Notebook on a 65-residue minibinder for a bacterial SprT-like protein

The target was a bacterial SprT-like domain-containing protein, from a family related to zinc-dependent proteases. The binder was a minibinder of 65 residues, and its strands 1 to 4, with the loop after strand 3, supply most of the positions discussed below. Nothing here was measured at the bench: the structures were computed, and each mutation was judged by how well a structure prediction model rated the interface.

Target, SprT-like domain-containing protein: MPECERYCKTSKLGNMKQPQKAKPRPKRLRVMNLNWSVRFMDQSCKEATQSWGWCDYGDQTIFICEDQKPDAMADTFLHEVLHAIVYSLGANVKEEENIVHRMATGLCTVWKQNPSAFKWWESLL

Starting minibinder: SNPDEITVRLPGGVLLIFLPETVSLEELERVVDEARGTDPKEVRLSRMKIEGEPRYVIRVVYYPQ

The starting design had no binding pose that the model held with confidence, so none of its contacts could be read. It served as the first running best, and each round below was built on the running best of its moment.

Round 1 was F18I, which replaced a phenylalanine on binder strand 2 with isoleucine. The mutation was computed to be favorable by a large margin, and it was carried forward. There was no reliable earlier contact to compare with, but in the new model I18 sat against W54, a tryptophan on a target strand. A plausible reason is size: the smaller aliphatic side chain may fit beside that broad aromatic ring more easily than a second ring did.

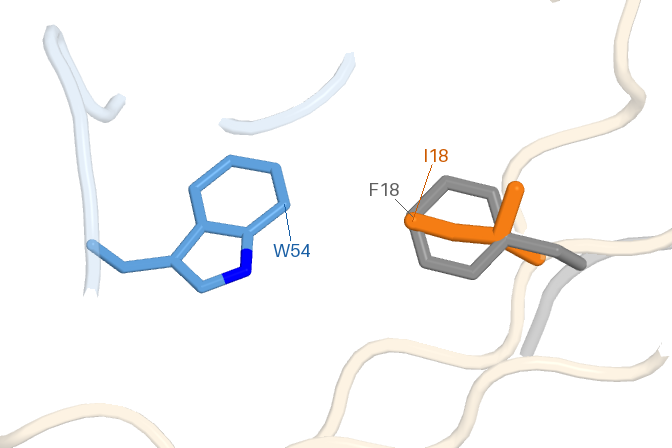
Close-up of F18I, with the old side chain in gray, the new one in orange and target residue W54 in blue. Throughout, dashed lines are the polar contacts of just the one model drawn; the text counts only contacts that most of the models share.

Round 2 was V57W, on binder strand 4. Predicted affinity was far lower, and the running best kept V57. That valine had rested against A48, a small alanine on a target helix. With tryptophan in its place, the model no longer settled on a way of docking. The likely problem is bulk, since tryptophan is much larger than valine and may not fit in the space next to A48.

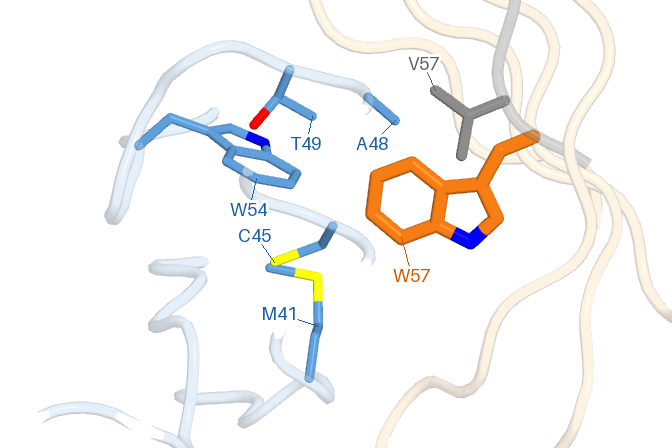
Close-up of V57W, with target residues M41, C45, A48, T49 and W54.

Round 3 paired L10M on strand 1 with L16F on strand 2. Together they were computed to be strongly unfavorable, and both were dropped. L10 had lain against the target's W54, and L16 against W54 and T49. Neither new side chain had a dependable contact. Both replacements are nonpolar, so greasiness alone was evidently not enough, and shape or size may matter here. The pair does not show which mutation did the harm.

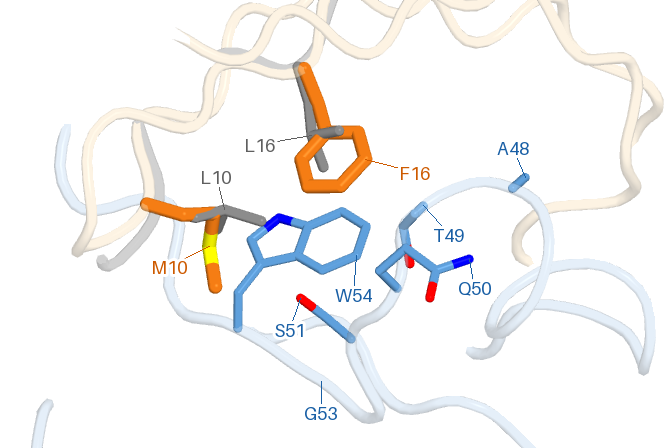
Close-up of L10M and L16F, the variant laid onto the earlier design's pose, with target residues A48, T49, Q50, S51, G53 and W54.

Round 4 was R47Y, on strand 3. Predicted affinity fell by a large amount, and R47 stayed. The arginine had made only slight contact with the target's S44 and A48, and the tyrosine left no trustworthy pose at all. Such light contacts do not explain so large a loss. The bulk of the aromatic ring may be to blame, but that is a guess.

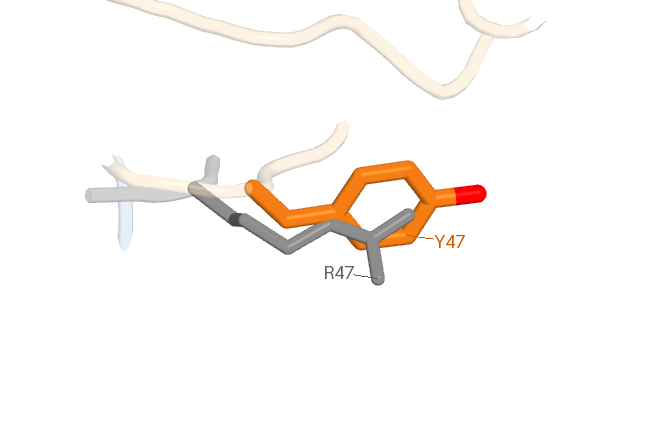
Close-up of R47Y, with no target residue near enough to be drawn.

Round 5 combined I50M on strand 3 with V57N on strand 4. The pair was computed to be unfavorable, again by a wide margin, and was not kept. I50 had nestled against the target's R39 and F63, while V57 had covered A48. Both contacts went when the predicted docking became uncertain. Asparagine is polar, which probably suits the nonpolar A48 poorly, but the share owed to I50M cannot be separated out.

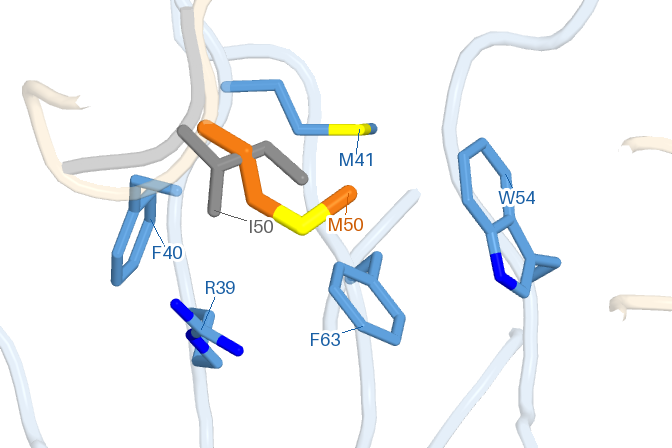
Close-up of I50M, the variant laid onto the earlier design's pose, with target residues R39, F40, M41, W54 and F63.

Round 6 joined V8K on strand 1 to R59G on strand 4. Predicted affinity was much lower, and the running best was unchanged. V8 had touched the target's W54 and D56. The side chain of R59 had hydrogen-bonded to the backbone of T49 and lain along T49 and Q50. Glycine has no side chain with which to do that, so a loss there is easy to imagine, though V8K may have contributed just as much.

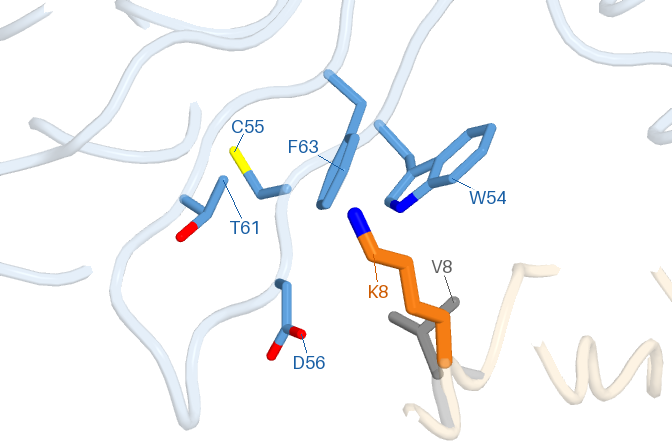
Close-up of V8K, the variant laid onto the earlier design's pose, with target residues W54, C55, D56, T61 and F63.

Round 7 was I18P, back on strand 2. It was computed to be strongly unfavorable, and I18 remained. The isoleucine's contact with the target's W54 was gone, along with any confident placement of the binder. Proline is also nonpolar, so polarity is not the issue. It is, however, a poor fit for a strand, because its backbone nitrogen carries no hydrogen to share, and that may have upset the binder itself.

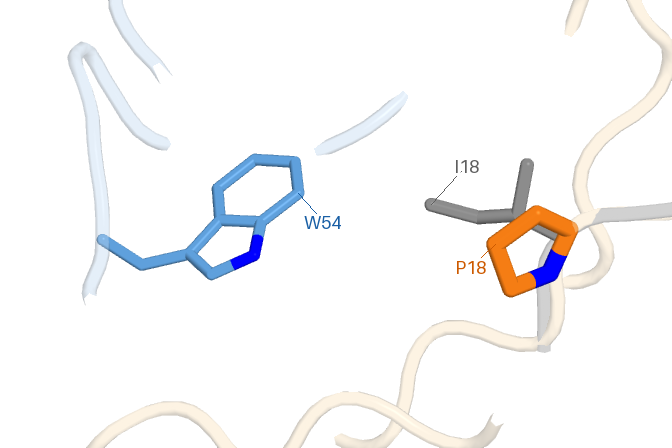
Close-up of I18P, the variant laid onto the earlier design's pose, with target residue W54.

Round 8 tried V8H on strand 1 with S46Y on strand 3. Predicted affinity dropped sharply, and neither was adopted. V8 had been in contact with W54 and D56 of the target, and the small S46 had sat against A48. The variant had no pose firm enough to show what H8 or Y46 would touch. Tyrosine is far larger than serine and may crowd A48, but the histidine could equally be at fault.

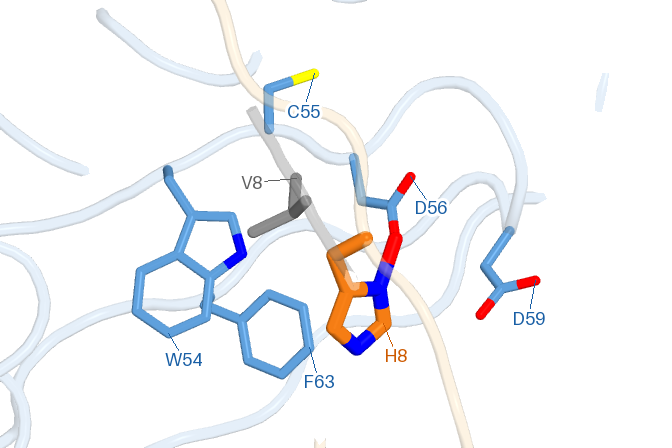
Close-up of V8H, with target residues W54, C55, D56, D59 and F63.

Round 9 put E51W, in the loop after strand 3, together with V57T on strand 4. The two were computed to be unfavorable to a large degree, and the design reverted to E51 and V57. E51 had lain against the target's R39, and had bonded to the backbone of F40 through both its own backbone and its side chain. V57 had covered A48. Tryptophan lacks the negative charge that suits a spot beside R39, which may be part of the loss; the effect of V57T is not isolated.

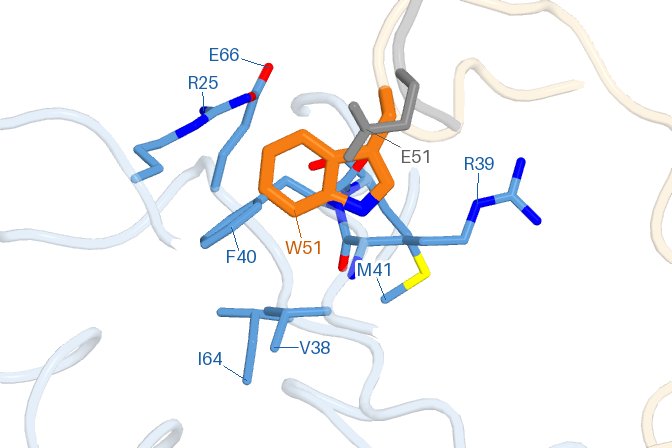
Close-up of E51W, the variant laid onto the earlier design's pose, with target residues R25, V38, R39, F40, M41, I64 and E66.

Round 10 paired R47T on strand 3 with E51D in the loop. Predicted affinity was higher, and both mutations entered the running best. T47 made the same faint contact with S44 and A48 that R47 had. D51 kept the hydrogen bonds to F40 and the contact with R39, and gained a salt bridge with R39. Elsewhere, the binder's R44 formed a salt bridge with the target's E47. These added charge pairs may account for the gain, but it belongs to the two mutations jointly.

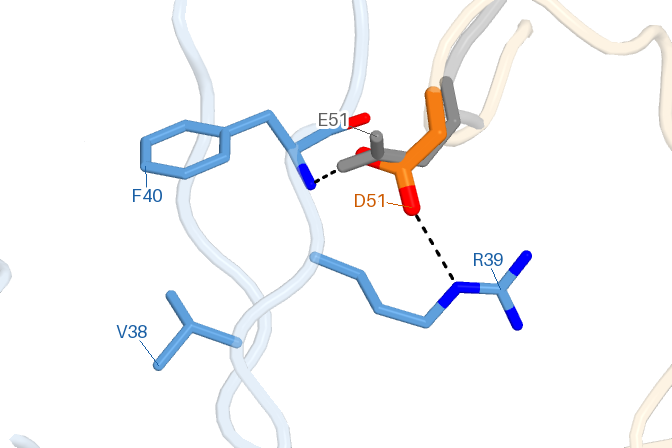
Close-up of E51D, with target residues V38, R39 and F40.

Round 11 brought M48L and I50E, both on strand 3. Together they were computed to be strongly unfavorable, and M48 and I50 were retained. M48 had reached across M41, S44, C45, A48 and T49 of the target, and I50 had met R39 and F63. No reliable pose survived the change. A charged glutamate probably sits badly against the greasy F63, even with R39 close by. Whether M48L hurt as well is unknown.

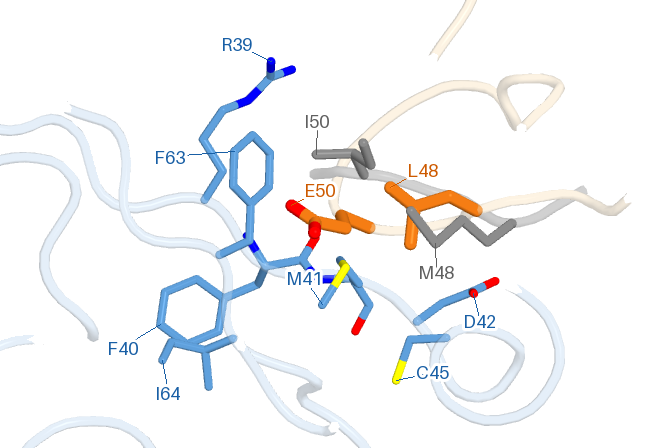
Close-up of M48L and I50E, the variant laid onto the earlier design's pose, with target residues R39, F40, M41, D42, C45, F63 and I64.

Round 12 combined S46W and K49R, also on strand 3. Predicted affinity was far lower, and both were discarded. S46 had been against the target's A48. K49 had lain against D42 and held it through hydrogen bonds from its own backbone. Arginine keeps lysine's positive charge, so charge does not explain the result. The bulk of W46 beside A48 is a reasonable suspect, but an unproven one.

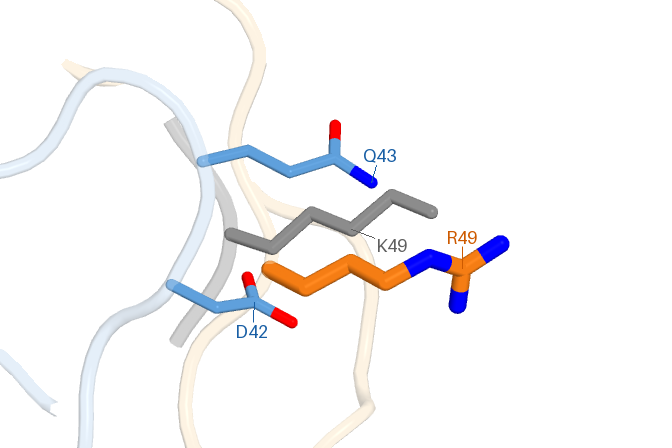
Close-up of K49R, with target residues D42 and Q43.

Round 13 was R55Y, on strand 4. It was computed to be favorable, and Y55 joined the running best. The old arginine had stood close to the target's R39, which carries the same positive charge. The tyrosine instead formed a hydrogen bond with R39. Removing the repulsion and adding a polar contact would both be expected to help, and as this mutation came alone, the predicted gain is its own.

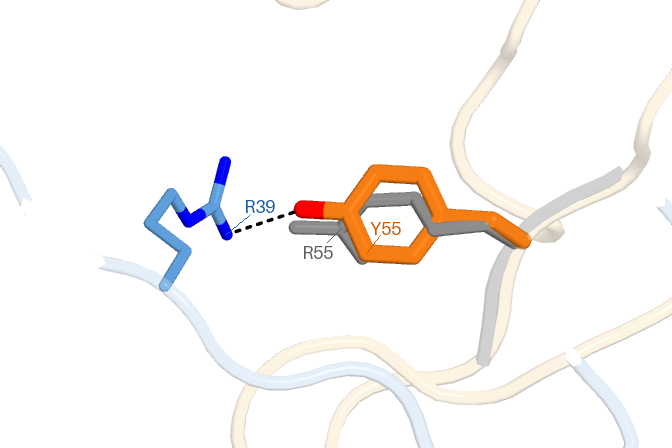
Close-up of R55Y, with target residue R39.

Round 14 was I6K, on strand 1. Predicted affinity was lower, this time without the docking itself coming into doubt, and I6 was kept. The isoleucine had rested against the target's F63. The lysine gave that up and formed salt bridges with D56 and D59. The new charge pairs apparently did not repay the lost nonpolar contact, so gaining a salt bridge was no guarantee of a better predicted interface.

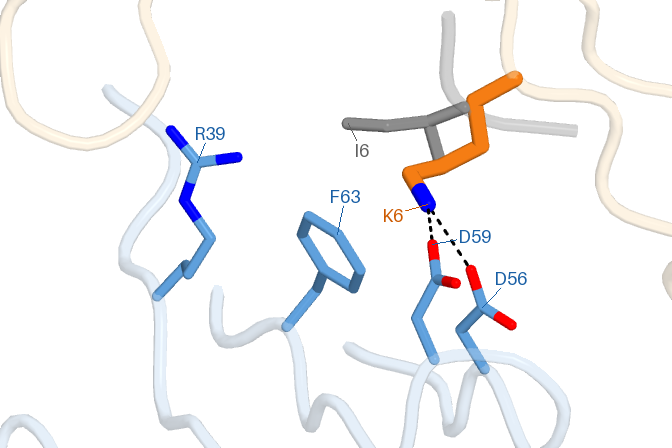
Close-up of I6K, with target residues R39, D56, D59 and F63.

Round 15 set L16E on strand 2 beside R59H on strand 4. The pair was computed to be unfavorable by a large margin, and neither was kept. L16 had covered T49 and W54 on the target, and R59 had held the backbone of T49 while lying along T49 and Q50. Both sets of contacts were lost with the pose. A charged glutamate is a poor match for the largely nonpolar face of W54, though the part played by R59H stays open.

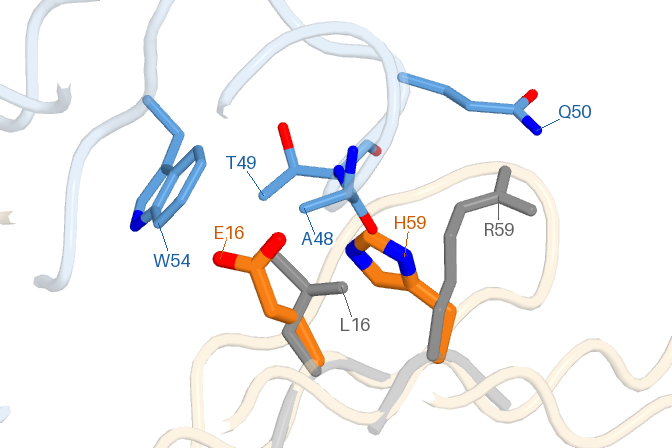
Close-up of R59H and L16E, the variant laid onto the earlier design's pose, with target residues A48, T49, Q50 and W54.

Round 16 changed two neighbors in the loop before strand 1, D4G and E5Q. Predicted affinity was higher, and both were carried forward. Neither the old residues nor the new ones had a lasting contact with the target, so the contacts do not explain the gain. The mutations did remove two negative charges from the binder, but whether that is the cause cannot be told from the model.

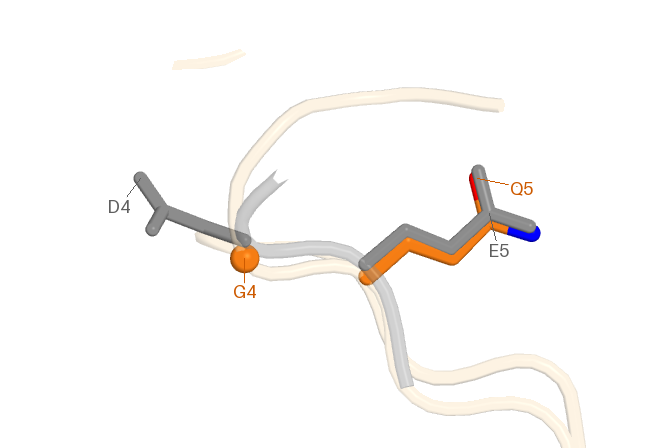
Close-up of E5Q and D4G, with no target residue near enough to be drawn.

Round 17 put I18F on strand 2 with V57I on strand 4. The two were computed to be strongly unfavorable, and the running best held. Both new side chains kept their predecessors' contacts, F18 with the target's W54 and I57 with A48. The losses were nearby: M48 came away from A48, and R59 lost its hydrogen bond to the backbone of T49. The extra bulk may have pushed these neighbors aside, but the pair does not say which mutation was responsible.

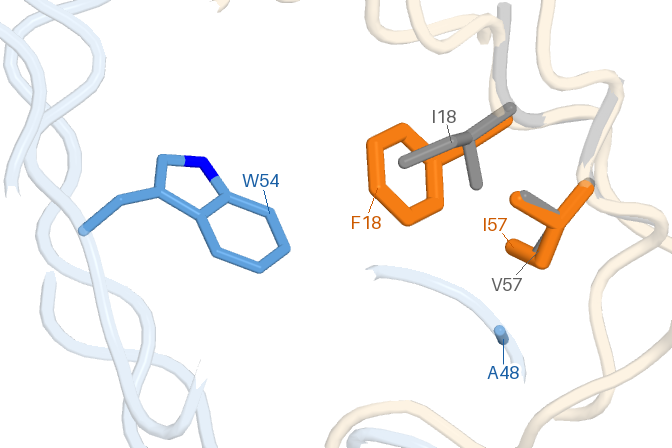
Close-up of V57I and I18F, the old binder laid onto the new pose, with target residues A48 and W54.

The best design overall was therefore the one from round 16, carrying F18I, R47T, E51D, R55Y, D4G and E5Q. Its predicted affinity was far higher than the starting design's, and its modelled pose was a confident one.

Final minibinder: SNPGQITVRLPGGVLLIILPETVSLEELERVVDEARGTDPKEVRLSTMKIDGEPYYVIRVVYYPQ

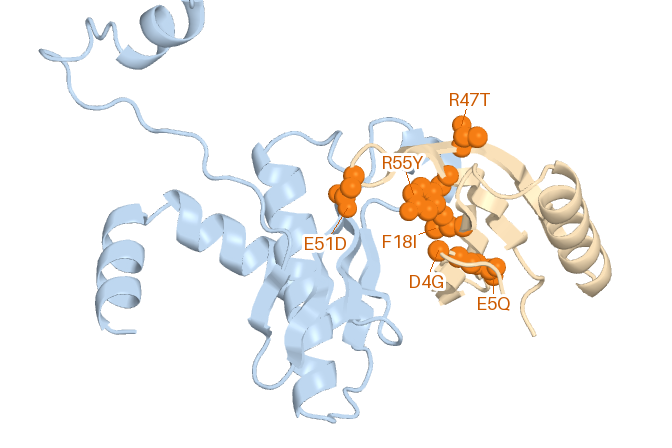
The whole final complex, target in pale blue and binder in pale orange, with the side chains that differ from the start shown as orange spheres.

Taken together, the predictions favor a binder that covers the target's W54 with modest aliphatic side chains. V8, L10, L16 and I18 did this in the final model. At position 18 the evidence is clearest, since isoleucine was preferred to phenylalanine and proline in single mutations. At 8, 10 and 16, every replacement came with a partner, so the case for valine and leucine is weaker. Nearby, F63 was met by I6 and I50. Lysine at 6 was worse by itself, despite its new salt bridges, and methionine and glutamate at 50 failed only in company.

Beside the target's A48, small or slim side chains are favored. V57 outdid tryptophan directly, and asparagine, threonine and isoleucine fared badly there in pairs. S46 was never bettered by tyrosine or tryptophan, also in pairs. M48 spanned much of the same helix, and the one attempt to change it was not isolated. At 47, which contributed little contact, tyrosine alone was harmful, while threonine was accepted alongside E51D.

Around the edge, the predictions favor matching the target's charges and polar groups. R39 appears to want a negative or hydrogen-bonding partner: Y55 was better than arginine on its own, and D51 came with a gain shared with R47T. R44 paired with E47, K49 held D42 largely through its backbone, and R59 reached the backbone of T49; replacements at 49 and 59 did poorly, but always in pairs. What to avoid, on this evidence, is extra bulk against A48, charge in place of the nonpolar contact with F63, proline at position 18, and positive charge next to R39.